Designing a minibinder against a bacterial GCN5 family acetyltransferase

The target is a bacterial GCN5 family acetyltransferase: MSNFPIAVDEKMVGEYPAETKSGGGYFYDDVLEYRVWCRPWLGAPDEFDGEIYYYAFSSFEAAKEFSDNTTGSEQPLVLVRQLEWIDEPTPGQFIPMKGERITEWLVEWLQGNKRSEQTISQFIEASVGA

We start from this 88-residue minibinder: MLERLQEEFFEILYEVLFEGEEELFEILEEIFDIMADLAFEIEDEIEIRRMYAFLSDIRGILRRIEIGDDLEDLREMYRRNKKTYIEQ

Computed backbone of the complex, before any changes:
Amino acid sequence: MSNFPIAVDEKMVGEYPAETKSGGGYFYDDVLEYRVWCRPWLGAPDEFDGEIYYYAFSSFEAAKEFSDNTTGSEQPLVLVRQLEWIDEPTPGQFIPMKGERITEWLVEWLQGNKRSEQTISQFIEASVGA
Amino acid sequence: MLERLQEEFFEILYEVLFEGEEELFEILEEIFDIMADLAFEIEDEIEIRRMYAFLSDIRGILRRIEIGDDLEDLREMYRRNKKTYIEQ
């Protein structure tokens, strides 16, 4: 049916911060919500004094339907949570990290990038052979 | 091509953040879209994910510019990302 996971905690949809200060993506742990950003200067309703805004959804399908029916909206993006990730402070130096990071991705980046227990160690092992 | 686009992105981002050339923001969005499309053609697993990491970081900058985030914070993000991705 869909290649896009449902939000891991539907009660939190719409409750996450709009701004995310850390980017970075190799792998993700959870899909938190799908977002459709709306720009009033491109024809979306003016809800916040001319400023950009977004709506949050628990599924890609709901976000996509809203986007397709809303002038001035972007295609859906996805807010993901990373509990383990890879830092690359210099090219080829891959450092596994643990913590919590929330970032906004293109929905296409979800495919093939869900983290499992071995994902980061296997990535680092493969990079040594490269 | 991707390497030149990355350099061009940072050159224009400098003009937007440090020289006040706000109308150039649309060009940043165009370059981002081109790089994202080209990333689908990368065959090497490490290079694909490195490009996704880069694209994720600069997308964050673009969104924060649109939201009207603090200019000095944005300039700091510029310097950090330029060091990470251009000044190796």

Every structure and binding effect I describe is inferred by computation, not observed in an experiment.

1. Our first design combines Tyr52Leu and Asp57Ile in the binder's third helix. Tyr52 rests against target Trp109, and Asp57 hydrogen-bonds to the backbone of target Gly24. The result is likely a poorer binder than the starting sequence, which stays our baseline. Leu52 still meets Trp109, while Ile57 lies against target Gly23 without the hydrogen bond. Losing either the aromatic ring or the polar contact could be the cost.

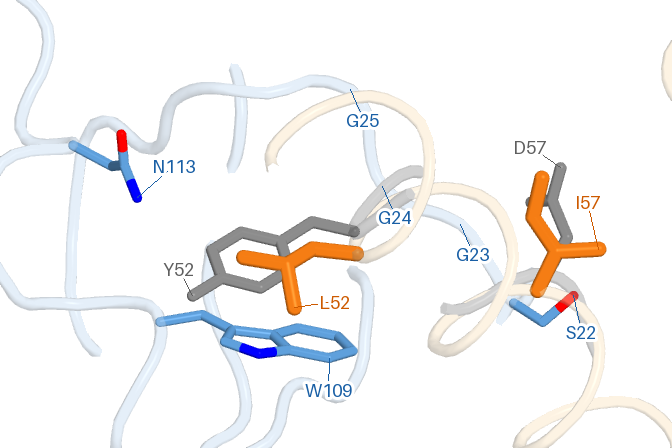
Tyr52Leu and Asp57Ile, with old side chains gray, new ones orange, and target residues including Gly23, Gly24 and Trp109 blue. Only one of the repeated predictions is pictured each time, with dashes for its possible hydrogen bonds; the text counts only contacts that most of the models share.

2. Next come Phe40Val, in helix 2, and Ala53Glu, in helix 3. The original residues touch target Glu108 and Tyr26, respectively. In simulations of the complex, this variant binds about as favorably as the baseline, and we leave it behind. Val40 has no lasting contact, while Glu53 hydrogen-bonds to the backbone of target Gly24 and Gly25. Gains and losses may cancel.

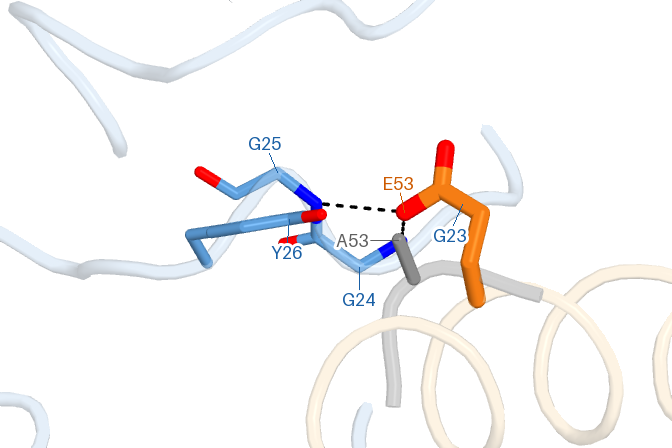
Ala53Glu beside target Gly23, Gly24, Gly25 and Tyr26.

3. Now take Ile46Val and Arg59Trp, both in helix 3. Ile46 sits against target Phe123 and Ser127, and Arg59 forms a salt bridge with target Glu74. I'd call this pair a predicted loser for binding. Val46 keeps its neighbors and adds target Ala126, while Trp59 reaches target Leu77, Leu106 and Trp109. The new hydrophobic contact may not repay the lost salt bridge, though valine could also contribute.

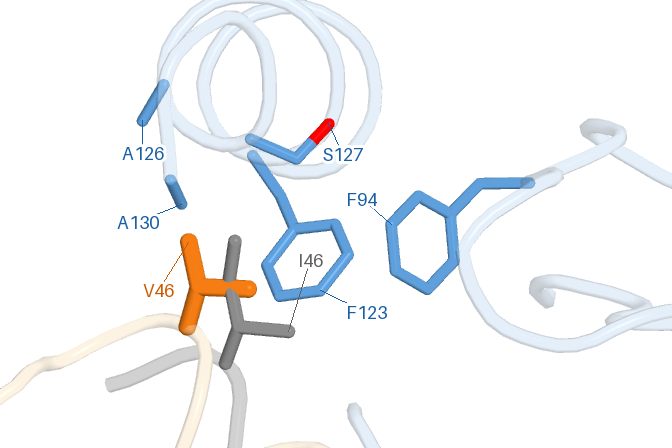
Ile46Val with target Phe94, Phe123, Ala126 and Ser127.

4. This design pairs Ile46Phe, at the residue facing target Phe123 and Ser127, with Tyr52Phe, at the one facing target Trp109. It is likely a weaker binder than the baseline. Phe46 adds contacts with target Phe94 and Ala126, and Phe52 stays on Trp109. The contacts alone don't explain the decline.

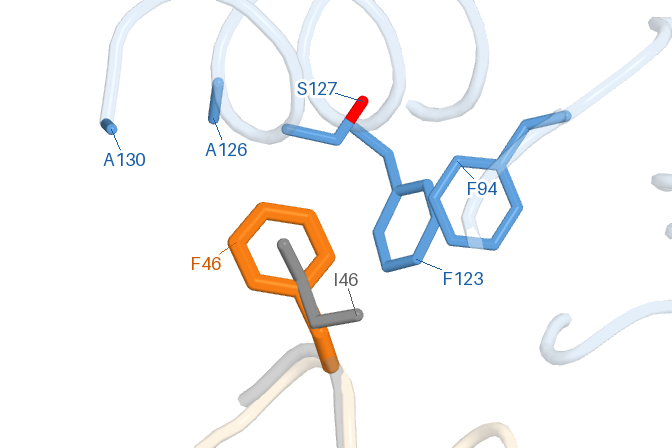
Ile46Phe among target Phe94, Phe123, Ala126 and Ser127.

5. Consider Leu55Phe with Asp69Asn. Leu55, in helix 3, leans on target Trp109, and Asp69, in a loop, sits near the similarly charged target Glu19. The modelled variant binds less favorably than the baseline. Asn69 removes the repulsion and Phe55 still meets Trp109, but binder Ala53 loses target Tyr26 and binder Arg63 loses its salt bridge to target Glu104. Perhaps the larger ring shifts the helix.

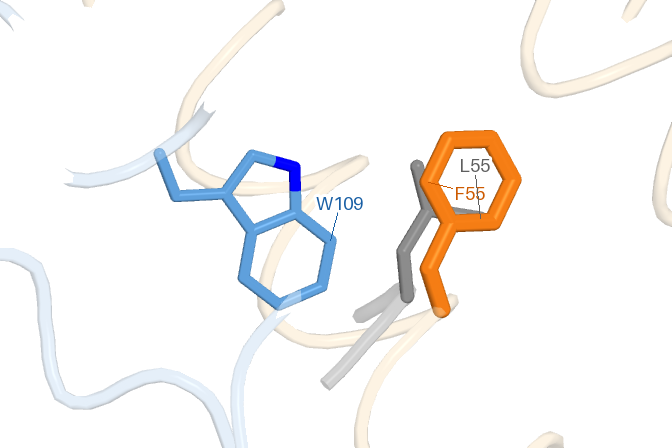
Leu55Phe next to target Trp109.

6. Here we have Phe40Leu and Glu66Met. Phe40 contacts target Glu108. Glu66, in helix 3, forms a salt bridge with target Arg39, touches target Ile52 and lies close to target Glu74. I'd call this a predicted winner, and both substitutions enter the baseline. Leu40 only grazes Glu108, while Met66 lies along Arg39 and Ile52. A neutral chain plausibly keeps the packing while relieving repulsion from Glu74, though I can't separate the two substitutions.

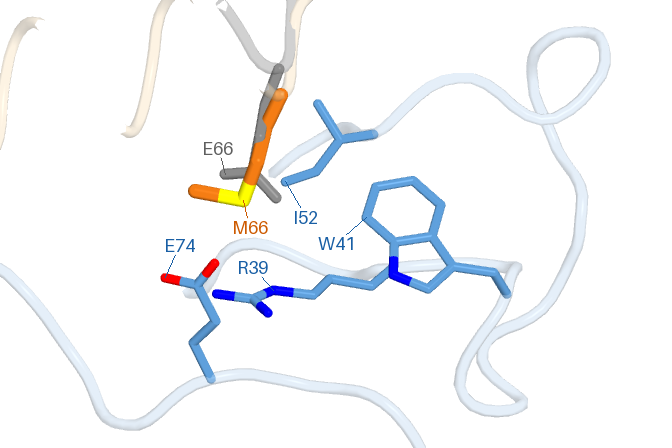
Glu66Met with target Arg39, Trp41, Ile52 and Glu74.

7. Now we combine Ala36Phe, Arg49Leu and Tyr52Val. Ala36, in helix 2, brushes target Leu106, and Tyr52 meets target Trp109. Arg49, in helix 3, lies against target Tyr26 and Phe27 and hydrogen-bonds to target Asn113. This is likely a far poorer binder than the baseline. Phe36 reaches Leu106 and target Glu108, but Leu49 cannot make the hydrogen bond, and Val52 offers Trp109 less surface. Either change could matter.

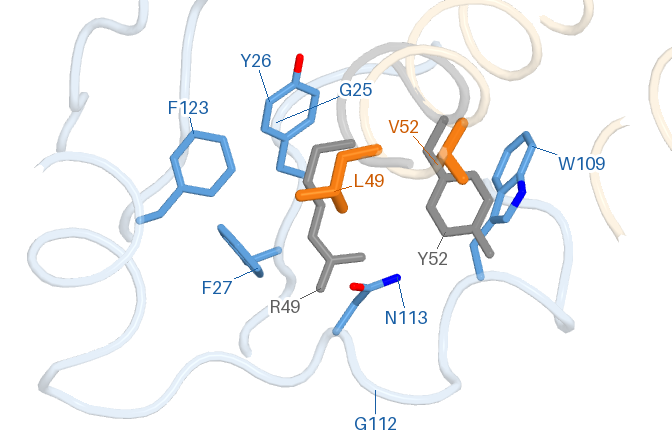
Arg49Leu and Tyr52Val near target Tyr26, Phe27, Trp109, Asn113 and Phe123.

8. The next substitutions are Asp57Gln and Ile67Leu. In the current baseline, Asp57 hydrogen-bonds to target Ser22, and Ile67, late in helix 3, skims target Trp37 and Ile52. In simulation, binding is about as favorable as before, so the baseline stands. Gln57 rests against Ser22 and target Gly23. Leu67 settles onto Trp37 and Ile52 as binder Met66 leaves Ile52, which suggests an even trade.

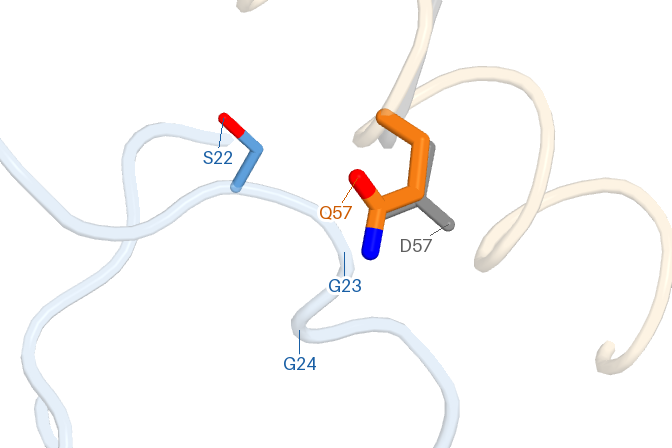
Asp57Gln alongside target Ser22, Gly23 and Gly24.

9. What about Glu29Thr with Arg49Thr? Glu29, in helix 2, forms a salt bridge with target Arg39, and Arg49 engages target Tyr26, Phe27 and Asn113. On the prediction, I'd call this a loser by a wide margin. Thr29 makes no stable contact, and Thr49 touches target Tyr26 and Phe123 without bonding to Asn113. Threonine may be too short to replace either polar interaction.

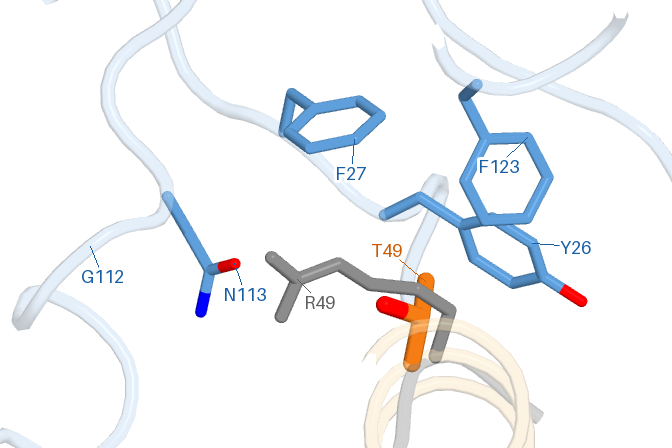
Arg49Thr with target Tyr26, Phe27, Asn113 and Phe123.

10. This design carries Arg49Gln and Ile67Met. Again Arg49 starts against target Tyr26, Phe27 and Asn113, and Ile67 lightly touches target Trp37 and Ile52. It is likely a better binder and becomes the baseline. Gln49 nestles among target Tyr26, Ile86 and Phe123 and hydrogen-bonds to the Ile86 backbone, while Met67 remains peripheral. Glutamine's reach and polar tip may suit this partly aromatic site, although it isn't tested alone.

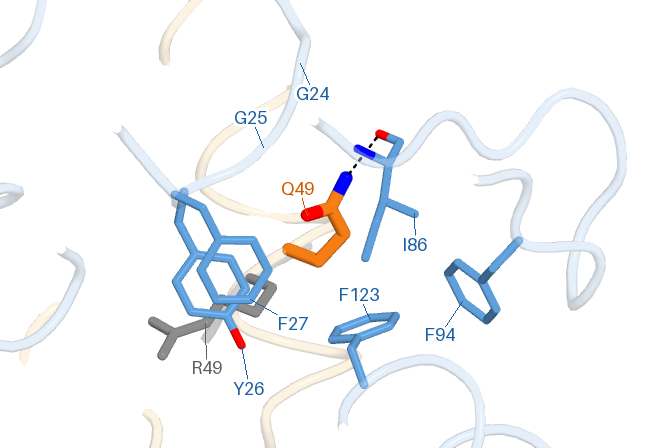
Arg49Gln among target Tyr26, Phe27, Ile86 and Phe123.

11. We turn to Ala36Gly and Leu55Trp. Ala36 just reaches target Leu106, and Leu55 contacts target Trp109. The simulated variant binds far less favorably than the baseline. Gly36 loses contact, and Trp55 covers Leu106 and Trp109, while binder Phe32 comes off Leu106. The bulky indole may displace its neighbors, and glycine may destabilize helix 2.

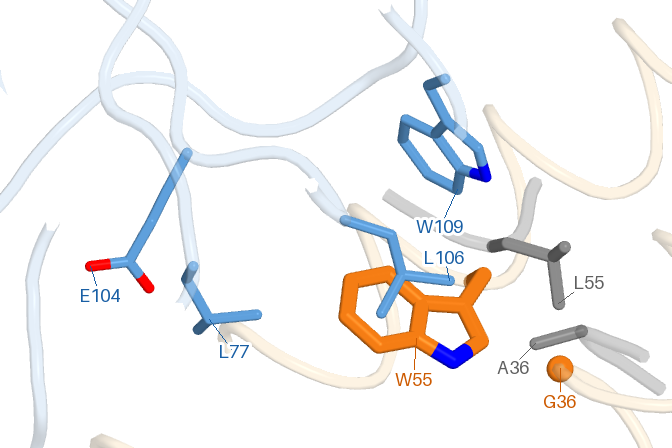
Leu55Trp and Ala36Gly with target Leu77, Glu104, Leu106 and Trp109.

12. Next are Leu40Lys and Met66Trp. In this baseline, Leu40 rests on target Glu108, and Met66 spans target Arg39, Trp41 and Ile52. I'd expect this pair to be a heavy loser for binding. Lys40 hardly reaches Glu108 despite the opposite charge, and Trp66 retains only Trp41. A rigid ring probably follows this surface less well than flexible methionine.

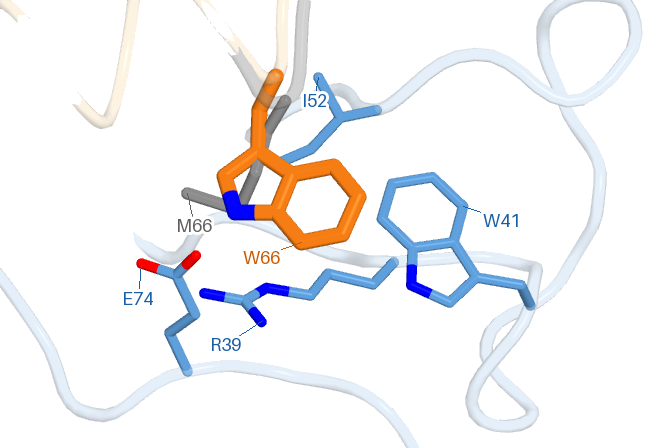
Met66Trp beside target Arg39, Trp41, Ile52 and Glu74.

13. Take Ile46Met with Arg63Asp. Ile46 now touches target Phe94 and Ser127. Arg63, in helix 3, lies on target Trp37 and forms a salt bridge with target Glu74, near the positive target Arg39. This is likely a much poorer binder than the baseline. The complex cannot be modelled reliably, so we have no new contacts to read. Aspartate could repel Glu74, but that is conjecture.

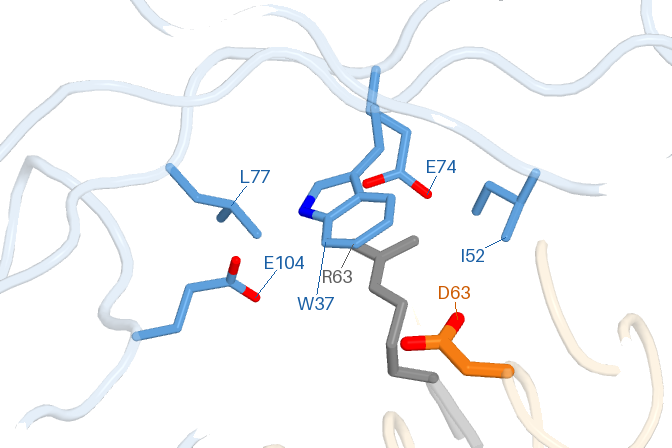
Arg63Asp with target Trp37, Glu74 and Glu104.

14. Here Ile46Phe comes with Tyr78Arg and Thr84Arg. Ile46 meets target Phe94 and Ser127, while the other two, in helix 4, have no persistent target contact. In simulation, the variant binds far less favorably than the baseline, and its placement on the target is uncertain. Crowding at position 46 or a disturbed binder fold is possible, but no contacts are available to tell us.

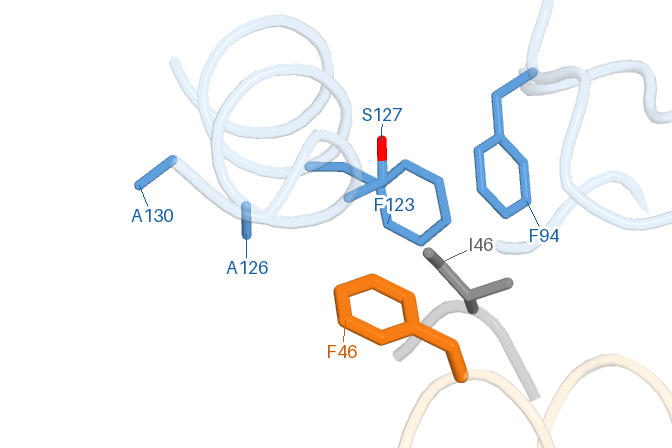
Ile46Phe near target Phe94, Phe123 and Ser127.

15. Now Ile46Phe is paired with its helix 3 neighbor Glu45Asn. Glu45 lies against target Phe123, and Ile46 against target Phe94 and Ser127. I'd call this a large predicted loss for binding. No dependable bound arrangement emerges. Phe46 recurs in declining designs, which makes it a suspect without clearing Asn45.

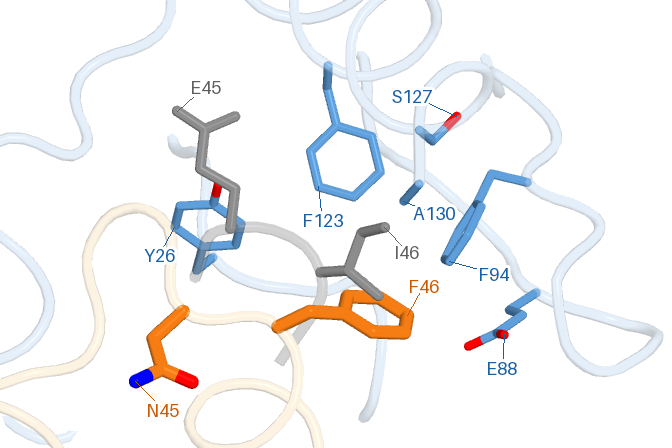
Ile46Phe and Glu45Asn, laid onto the baseline's pose, with target Tyr26, Phe94, Phe123 and Ser127.

16. Consider Leu55Phe and Ser56Ala. Both original residues touch target Trp109, and Ser56 also meets target Ser22 and hydrogen-bonds to the backbone of target Gly23. The design is likely a far weaker binder than the baseline. Both replacements keep Trp109, but alanine has no hydroxyl for that bond, and binder Glu45 and Ile46 lose contacts. The missing bond and added bulk may together unseat the helix.

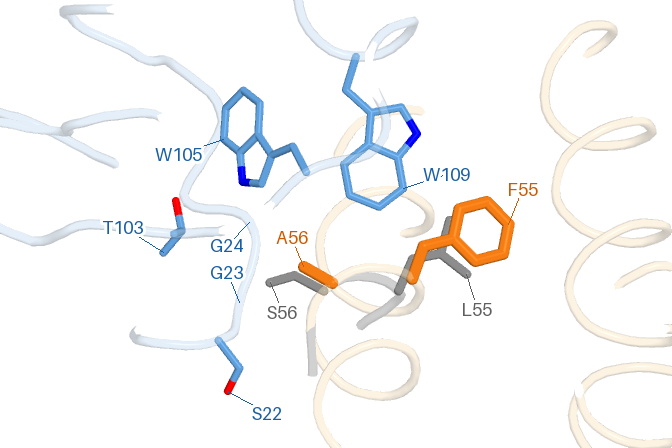
Ser56Ala and Leu55Phe beside target Ser22, Gly23 and Trp109.

17. This design combines Glu45Phe, Tyr52Phe and Gly60Leu, all in helix 3. Glu45 touches target Phe123, Tyr52 touches target Tyr26 and Trp109, and Gly60 has no regular partner. The modelled variant binds more favorably, so all three join the baseline. Phe45 sits among target Tyr26, Phe27 and Phe123, Phe52 keeps Trp109, and Leu60 reaches target Ser22. Aromatic packing and a steadier helix without glycine could both help.

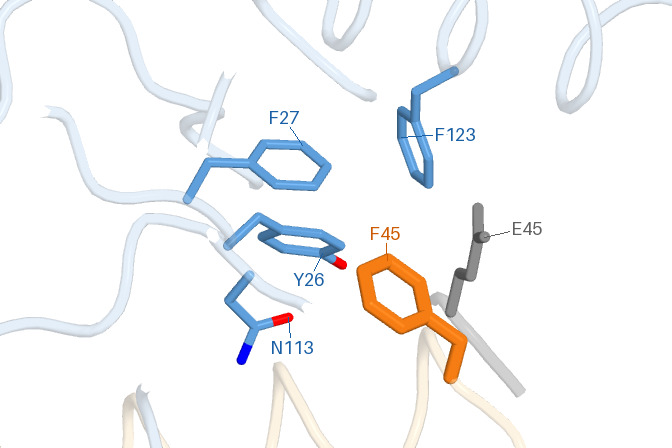
Glu45Phe with target Tyr26, Phe27, Asn113 and Phe123.

18. Now take Phe32Tyr, Ile46Phe and Thr84Arg. Phe32, in helix 2, rests on target Leu106, Ile46 contacts target Phe94 and Phe123, and Thr84 has no steady partner. I'd call this a major loser for predicted binding. Phe46 adds target Tyr26, and Arg84 forms a salt bridge with target Asp87. However, Tyr32 scarcely meets Leu106, binder Leu55 leaves target Trp109, and binder Ser56 loses its bond to target Gly23. The new contacts seem to come at the expense of central ones.

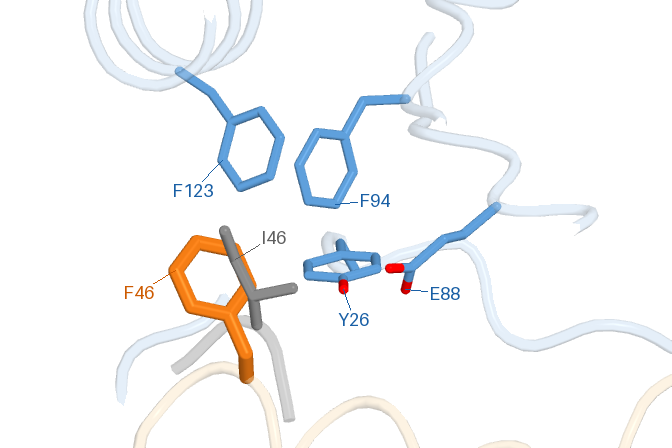
Ile46Phe among target Tyr26, Glu88, Phe94 and Phe123.

The best design overall is design 17, carrying Phe40Leu, Glu45Phe, Arg49Gln, Tyr52Phe, Gly60Leu, Glu66Met and Ile67Met. It is predicted to bind far better than the start, with a confidently modelled interface.

Its sequence is: MLERLQEEFFEILYEVLFEGEEELFEILEEIFDIMADLALEIEDFIEIQRMFAFLSDIRLILRRIMMGDDLEDLREMYRRNKKTYIEQ

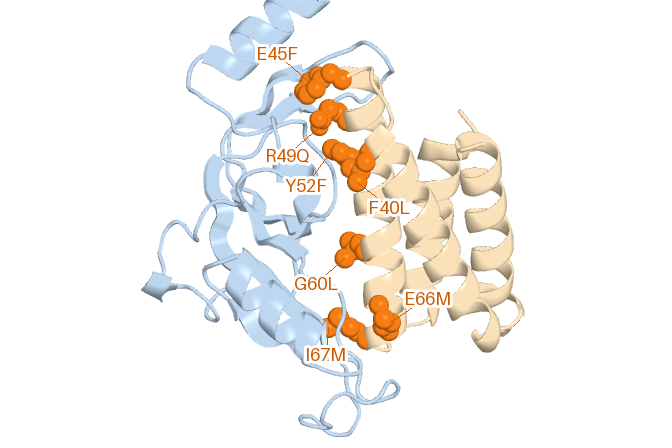
The whole final complex, with the target pale blue, the binder pale orange, and side chains that differ from the start as orange spheres.

So what does this target want? Every substitution comes with others, so each preference is an inference. The predictions favor a binder whose third helix lays hydrophobic side chains on the target's aromatic patches: Phe45 and Ile46 on the patch of Tyr26, Phe27, Phe94 and Phe123, and Phe52 and Leu55 on Trp109. They also favor flexible, neutral Met66 against target Arg39, Trp41 and Ile52. From helix 2, Phe32 and Leu40 add contacts with target Leu106 and Glu108.

Around that packing, the favored design keeps hydrogen bonds from Gln49 to target Asn113, and from Ser56 and Asp57 to the target's Ser22 and Gly23 loop, which binder Leu60 also touches. Binder Glu29, Arg50, Arg63 and Arg64 form salt bridges with target Arg39, Glu88, Glu74 and Glu19, respectively.

The predictions disfavor designs that replace binder Ile46, put aromatic rings at 55 or 66, place leucine or threonine at 49, or give up the polar interactions at 29, 56 or 63. They favor side chains that fit while preserving the central contacts, and extra bulk alone is no guide to predicted binding.